Substitutions in a minibinder against RepB

The target was the plasmid replication protein RepB from Pseudomonadaceae.

Target sequence: MQEIYSEEEMRKALGLVETRPKKARAEASQPVRYTIVELSVRKGGAGLPLRFEHRSRSISKVTAQLEAEKEAKRLGYQVWALLDIRQI

Starting minibinder: SREFARAAQEHFDIFFERHRHSLSVEQMEAFANQMVRNGARSAEELALLMELRRRFLERVRADQ

Every structure here was predicted, and every binding outcome was computed from the modelled interface rather than measured.

The first mutant combined His11Phe and Asn38Met, and the predicted outcome, compared with the starting design, was a large loss of binding. Binder His11 had hydrogen-bonded to target Ser40 and lain against target Pro49, Leu50 and Arg51, while binder Asn38 had bonded to the backbone of target Trp80. Neither new side chain could replace those bonds, a plausible cause, although the mutant gave no reliable pose to inspect.

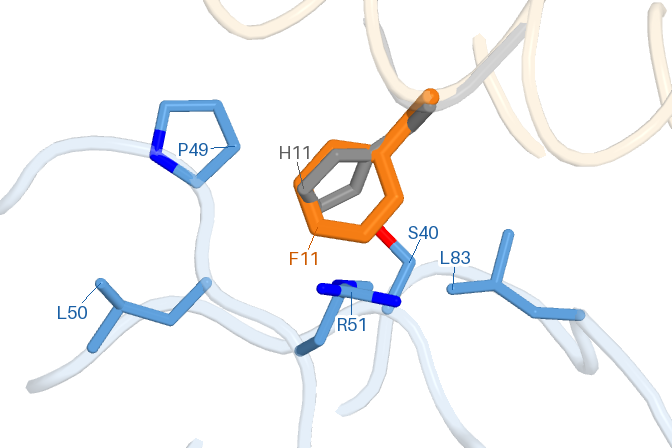
His11Phe laid onto the earlier pose, with the old side chain in gray, the new one in orange, and target Ser40, Pro49, Leu50, Arg51 and Leu83 in blue. Each close-up shows one of several predicted models, with close polar atoms joined by dashes; the description keeps to bonds found in a majority of the models.

With Ala7Phe and Ala8Tyr, predicted affinity fell sharply. These alanines on the binder's first helix had sat against target Pro49 and Trp80, respectively. The complex could not be modelled with confidence, and I suspect there was too little room for one or both rings.

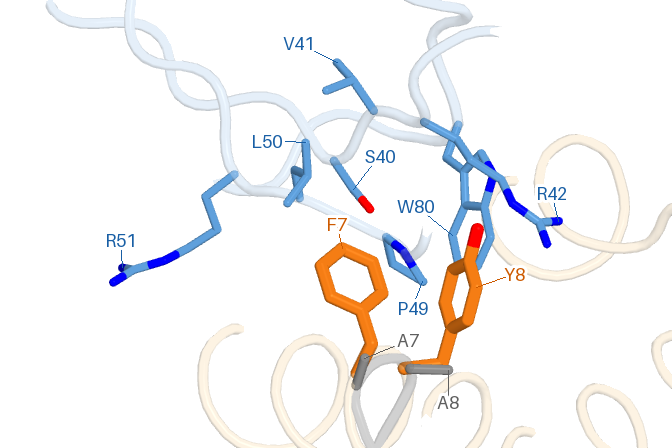
Ala7Phe and Ala8Tyr laid onto the earlier pose, near target Arg42, Pro49 and Trp80.

What Arg41Tyr did to predicted binding was reduce it. In the binder loop after the second helix, Arg41 had hydrogen-bonded to target Gln78 and the backbone of target Lys43 and Gly45, despite lying near the positive target Arg42. Tyrosine lay against target Arg42 and Trp80 and bonded to the latter, but the arginine's bonds disappeared, as did the contacts of binder Phe4 and Gly39 with target Arg42. Those losses apparently outweighed any relief of charge repulsion.

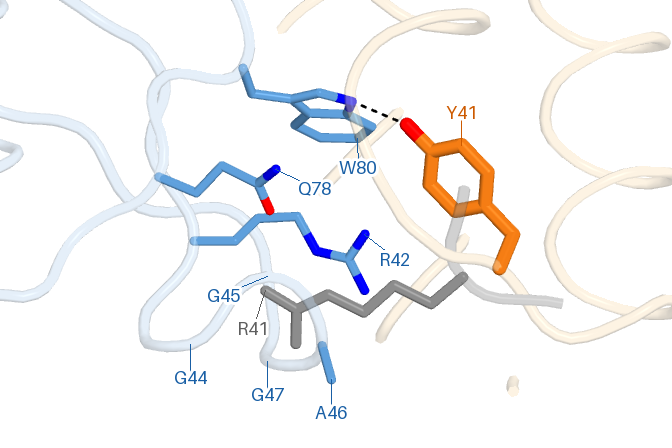
Arg41Tyr with target Arg42, Gly45, Gln78 and Trp80.

Pairing His11Ile with Asn38Arg gave a computed loss against the starting design. Isoleucine touched target Ser40, Pro49 and Trp80 but could not hydrogen-bond to the serine. Arginine stayed against target Trp80 without the asparagine's bond to its backbone. Either missing bond might have mattered.

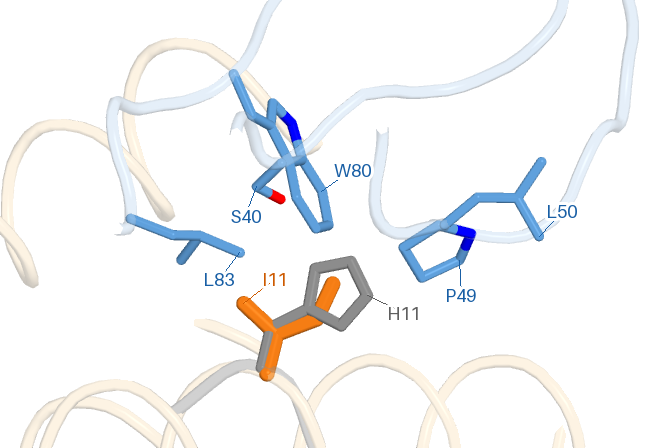
His11Ile near target Ser40, Pro49 and Trp80, with the old binder laid onto the new pose.

For Glu45Tyr, on the binder's third helix, modelled affinity declined. The glutamate had formed a salt bridge with target Arg42, whereas tyrosine found no lasting partner. Binder Phe4, Gly39 and Arg41 also lost contact with that arginine, suggesting that the bridge had held it in place for them.

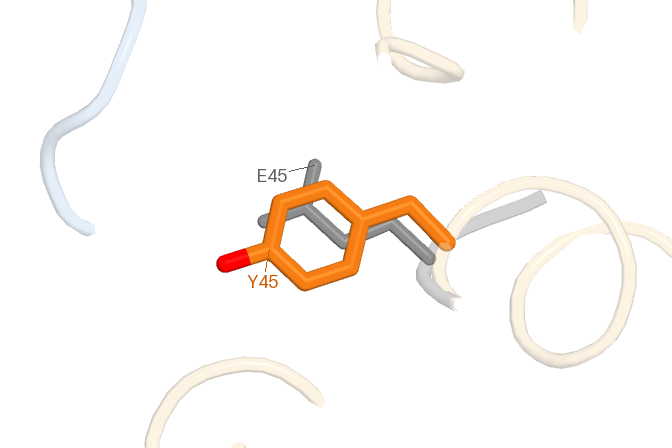
Glu45Tyr with the old binder laid onto the new pose and no target residue near enough to draw.

The effect of His11Asn with Gln34Leu was to weaken predicted binding. Asparagine kept the hydrogen bond to target Ser40 and touched target Leu83, but gave up the histidine's contacts along target Pro49 to Arg51. On the second helix, Gln34 had rested on target Ala81, while leucine only grazed target Trp80. The serine bond alone may not have been enough, though the two substitutions could not be judged separately.

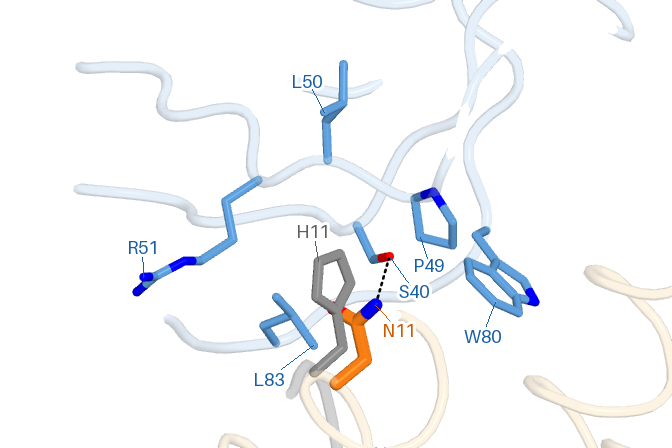
His11Asn with target Ser40, Pro49, Arg51 and Leu83.

The predicted result for His11Ile with Arg41Lys, still relative to the starting design, was a loss. Isoleucine met target Pro49 and Trp80 but no longer engaged target Ser40. Lysine kept the bond to target Gln78 and a positive charge beside target Arg42, yet lost the bonds to the target backbone, so it may have retained the arginine's drawback with fewer benefits.

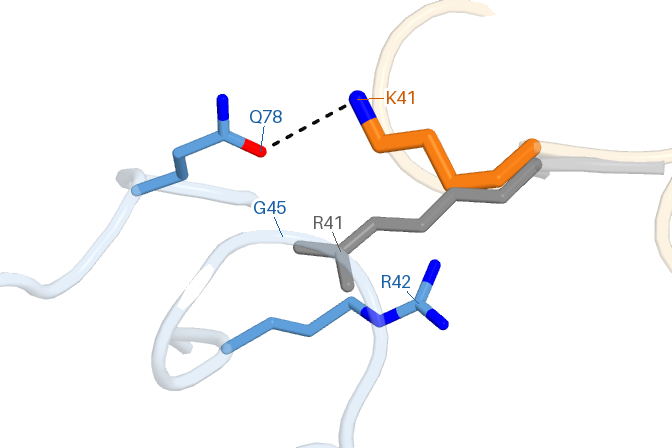
Arg41Lys near target Arg42, Gly45 and Gln78, with the old binder laid onto the new pose.

With Phe15Asn and Gly39Ala, computed affinity dropped steeply, and no dependable pose emerged. Binder Phe15 had covered target Leu83, and the backbone of binder Gly39 had hydrogen-bonded to target Arg42. Losing a hydrophobic contact or adding a methyl group at a close approach could each have done harm.

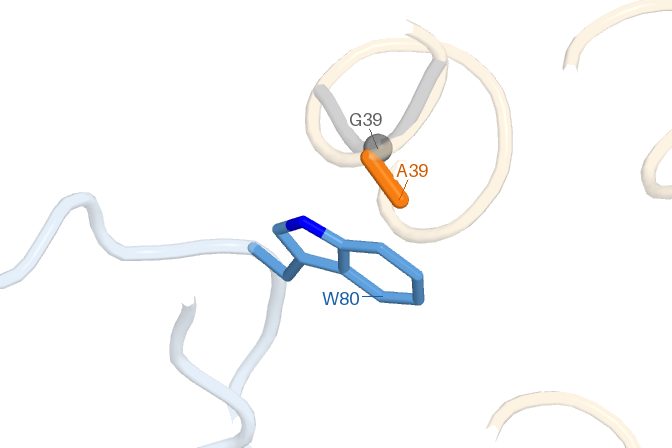
Gly39Ala laid onto the earlier pose, beside target Trp80.

Together, Phe4Leu and Phe31Leu greatly reduced predicted binding. Binder Phe4 had nestled among target Arg42, Pro49 and Trp80, and binder Phe31 had lain over target Ala81 and Leu83. The smaller leucines perhaps failed to fill those spaces, but there was no trustworthy complex in which to check.

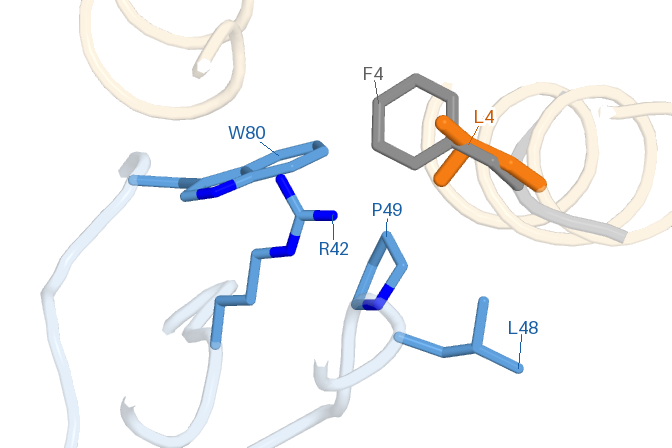
Phe4Leu laid onto the earlier pose, among target Arg42, Leu48, Pro49 and Trp80.

For Phe4Leu with Gln34Trp, the computed outcome was also a large loss, with the binder's placement uncertain. The substitution shared with the previous mutant cast suspicion on Phe4Leu, although a bulky indole where the glutamine had met target Ala81 could have been damaging too.

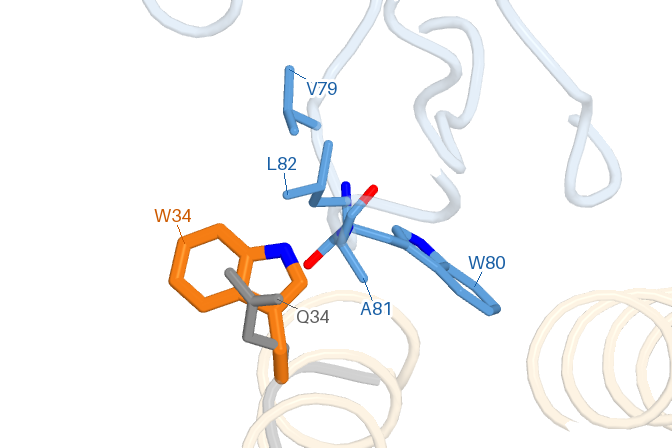
Gln34Trp laid onto the earlier pose, beside target Val79, Trp80, Ala81 and Leu82.

With Asn38Arg and Arg41Asn, predicted affinity improved, and this mutant became the working design. Binder Arg38 lay against target Trp80, Asn41 hydrogen-bonded to the backbone of target Gly45, and His11 gained contact with target Leu83. Unlike the earlier tyrosine, asparagine removed the positive charge beside target Arg42 while keeping a hold on the target loop. That offered a reasonable explanation, though this pair alone could not assign the credit.

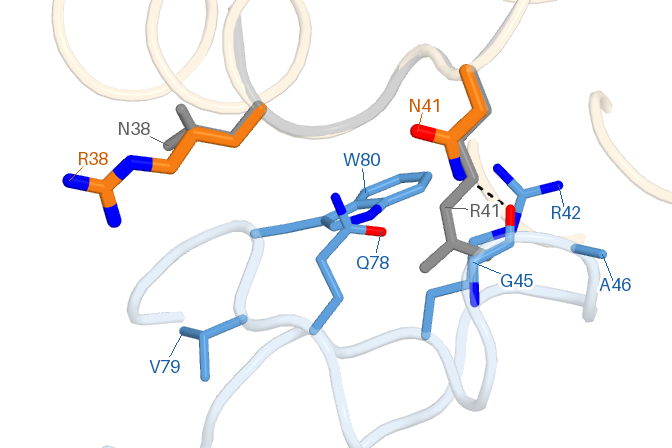
Asn38Arg and Arg41Asn near target Arg42, Gly45, Gln78 and Trp80, with the old binder laid onto the new pose.

What Gln34Glu did to the new working design was lower its predicted affinity. Glutamine had contacted target Trp80 and Ala81, whereas glutamate only brushed the tryptophan, and binder His11 lost its contact with target Leu83. A carboxylate was probably harder to accommodate than an amide against this nonpolar patch.

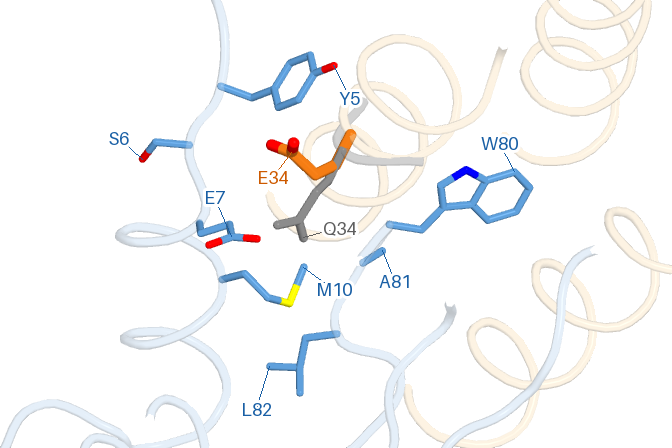
Gln34Glu with target residues including Trp80, Ala81 and Leu82.

Against the working design, Arg38Lys was a wash in predicted binding and was not kept. The arginine's packing against target Trp80 gave way to a hydrogen bond from the lysine's backbone, and binder Gln34 gained a bond to the tryptophan's backbone. The two long, basic side chains seemed roughly interchangeable.

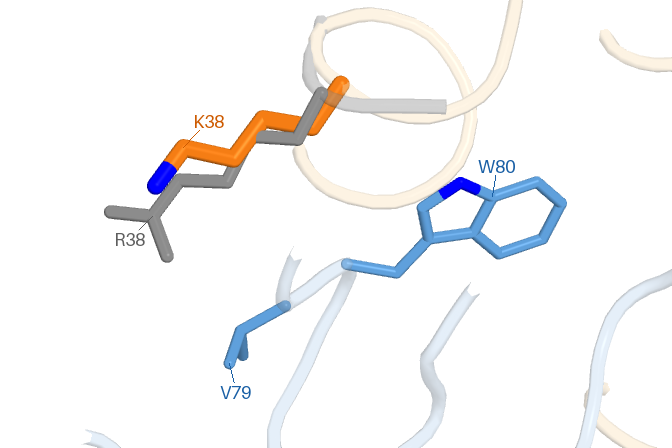
Arg38Lys beside target Val79 and Trp80.

For Leu23Lys with Asn41Glu, modelled affinity rose greatly, and both substitutions entered the working design. Binder loop position 23 had no persistent target contact before or after. Glu41 gave up the bond to target Gly45 and only skimmed target Arg42, Gly45 and Gln78, while binder Gly39 and Leu49 lost contacts. The contacts therefore did not explain the gain, though a negative charge near target Arg42 could have helped at a distance.

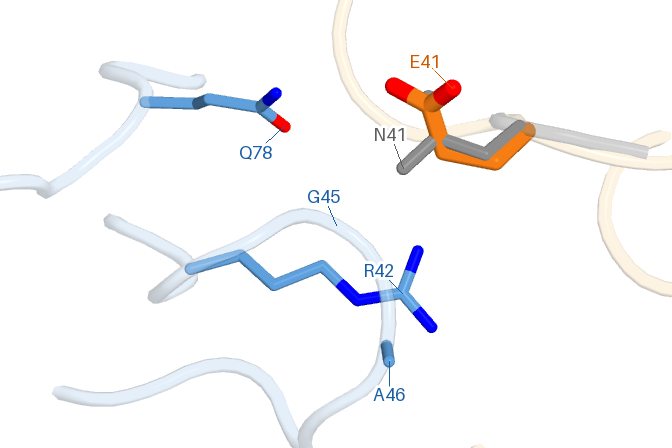
Asn41Glu with target Arg42, Gly45, Ala46 and Gln78.

Adding His11Ile and Phe15Tyr to that design cut predicted binding severely. Tyrosine still covered target Leu83, as phenylalanine had. Isoleucine lost the hydrogen bond to target Ser40 and the contacts with target Leu50 and Arg51, making it the likelier cause.

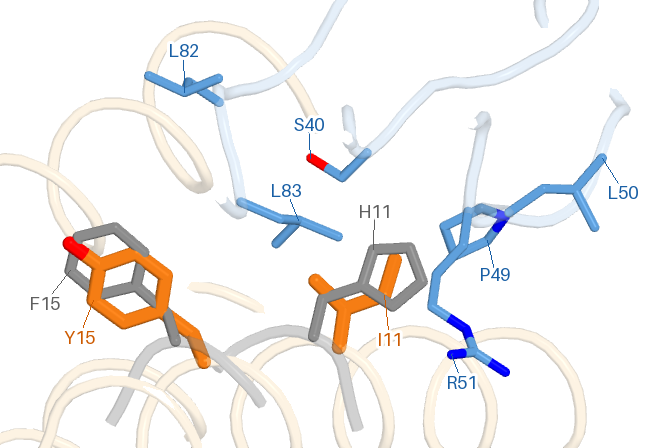
His11Ile and Phe15Tyr with target Ser40, Pro49, Arg51 and Leu83.

The computed outcome for His11Ile alone was a large loss against the working design. Isoleucine again touched only target Ser40 and Pro49, and binder Met35 lost contact with target Ala81. This isolated the importance of the histidine, whose flat, polar ring presumably suited the site by supplying a hydrogen bond and broad packing at once.

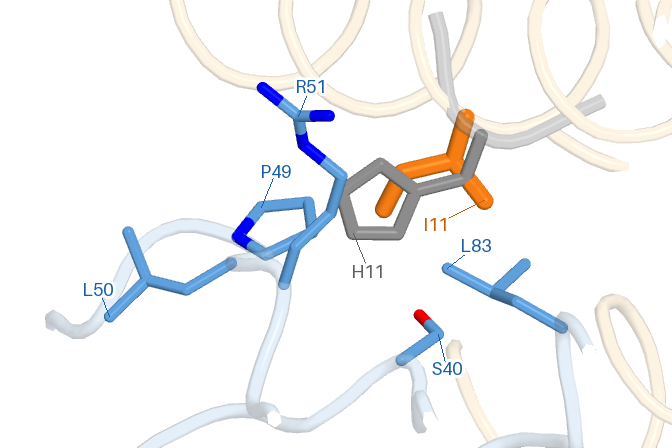
His11Ile with target Ser40, Pro49, Leu50, Arg51 and Leu83.

With Glu41Asn, predicted affinity declined, even though asparagine recovered the bond to the backbone of target Gly45 and binder Gly39 recovered its bond to target Arg42. Since binder Lys23 stayed in place, the glutamate itself had contributed to the earlier gain, most likely through its charge.

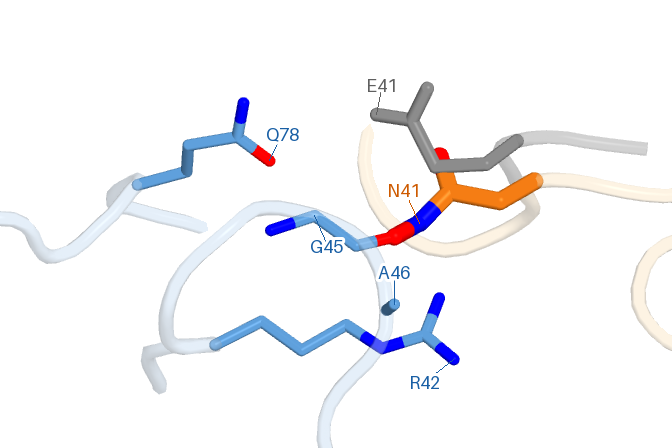
Glu41Asn with target Arg42, Gly45, Ala46 and Gln78.

The effect of His11Ile with Ala62Lys was a steep reduction in modelled binding. Position 62, on the binder's third helix, made no sustained target contact as either residue. Isoleucine once more lacked the bond to target Ser40 and the reach to target Leu50 and Arg51, which was probably enough to account for the result.

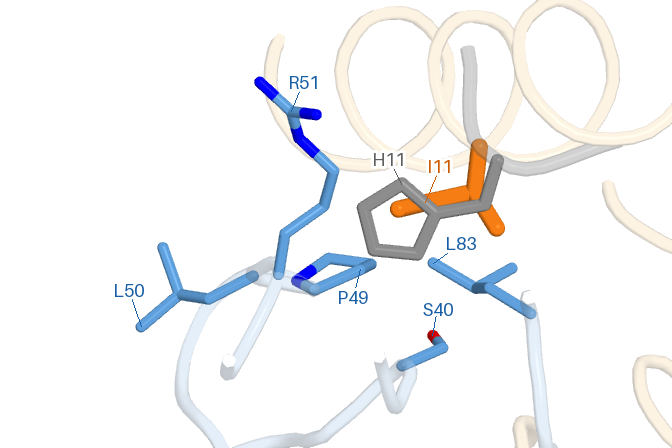
His11Ile amid target Ser40, Pro49, Leu50, Arg51 and Leu83.

For Arg38Asn, the predicted outcome against the working design was a gain, and it was kept. The restored asparagine lay against target Trp80 and hydrogen-bonded to its backbone, while its own backbone bonded to target Gln78. Binder Gly39 regained its bond to target Arg42, although Gln34 left target Ala81. A short amide seemed to fit this strand better than arginine, suggesting that the earlier gain from Asn38Arg with Arg41Asn had come from position 41.

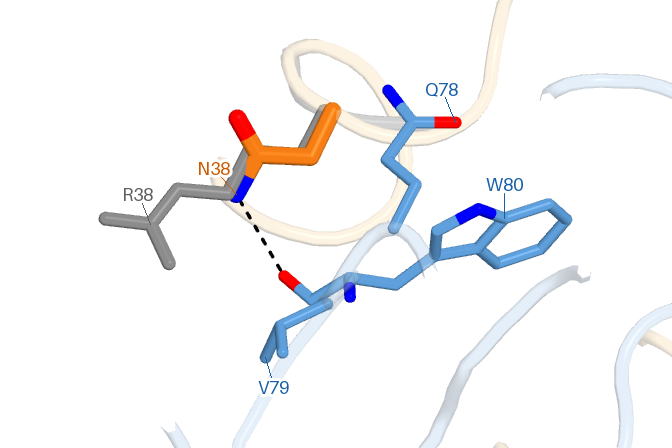
Arg38Asn with target Gln78, Val79 and Trp80.

That mutant was the best of the run. It differed from the start only by Leu23Lys and Arg41Glu, had a confidently modelled interface, and was predicted to bind far better.

Final design: SREFARAAQEHFDIFFERHRHSKSVEQMEAFANQMVRNGAESAEELALLMELRRRFLERVRADQ

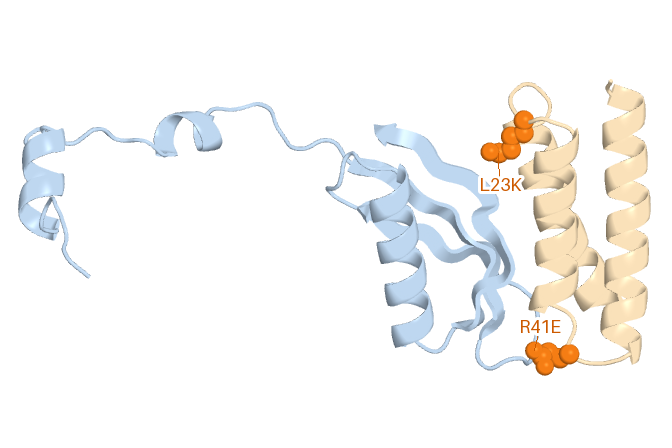
The final complex, with the target in pale blue, the binder in pale orange, and the side chains changed by Leu23Lys and Arg41Glu as orange spheres.

Overall, the predictions favored a binder that covered the target's Pro49, Trp80, Ala81 and Leu83 with hydrophobic side chains, here binder Phe4, Phe15, Phe31 and Met35, and kept small residues at binder positions 7, 8 and 39. Shrinking those phenylalanines or enlarging the small residues went with large predicted losses, although all were tested in pairs, and Met35 was never varied. Among the polar contacts, the models favored histidine at binder position 11, bonding to target Ser40 while lying along target Pro49 to Arg51, and asparagine at 38, bonding to the backbone of target Trp80. Binder Arg18 and His19 engaged target Asp84 and Leu83 but went untested.

Around target Arg42, the predictions favored negative charge, with binder Glu45 forming a salt bridge and binder Glu41 nearby, bonded to target Gln78. The binder choices to avoid were isoleucine at 11, glutamate at 34, a long basic side chain at 38, a positive charge at 41, and tyrosine at 41 or 45.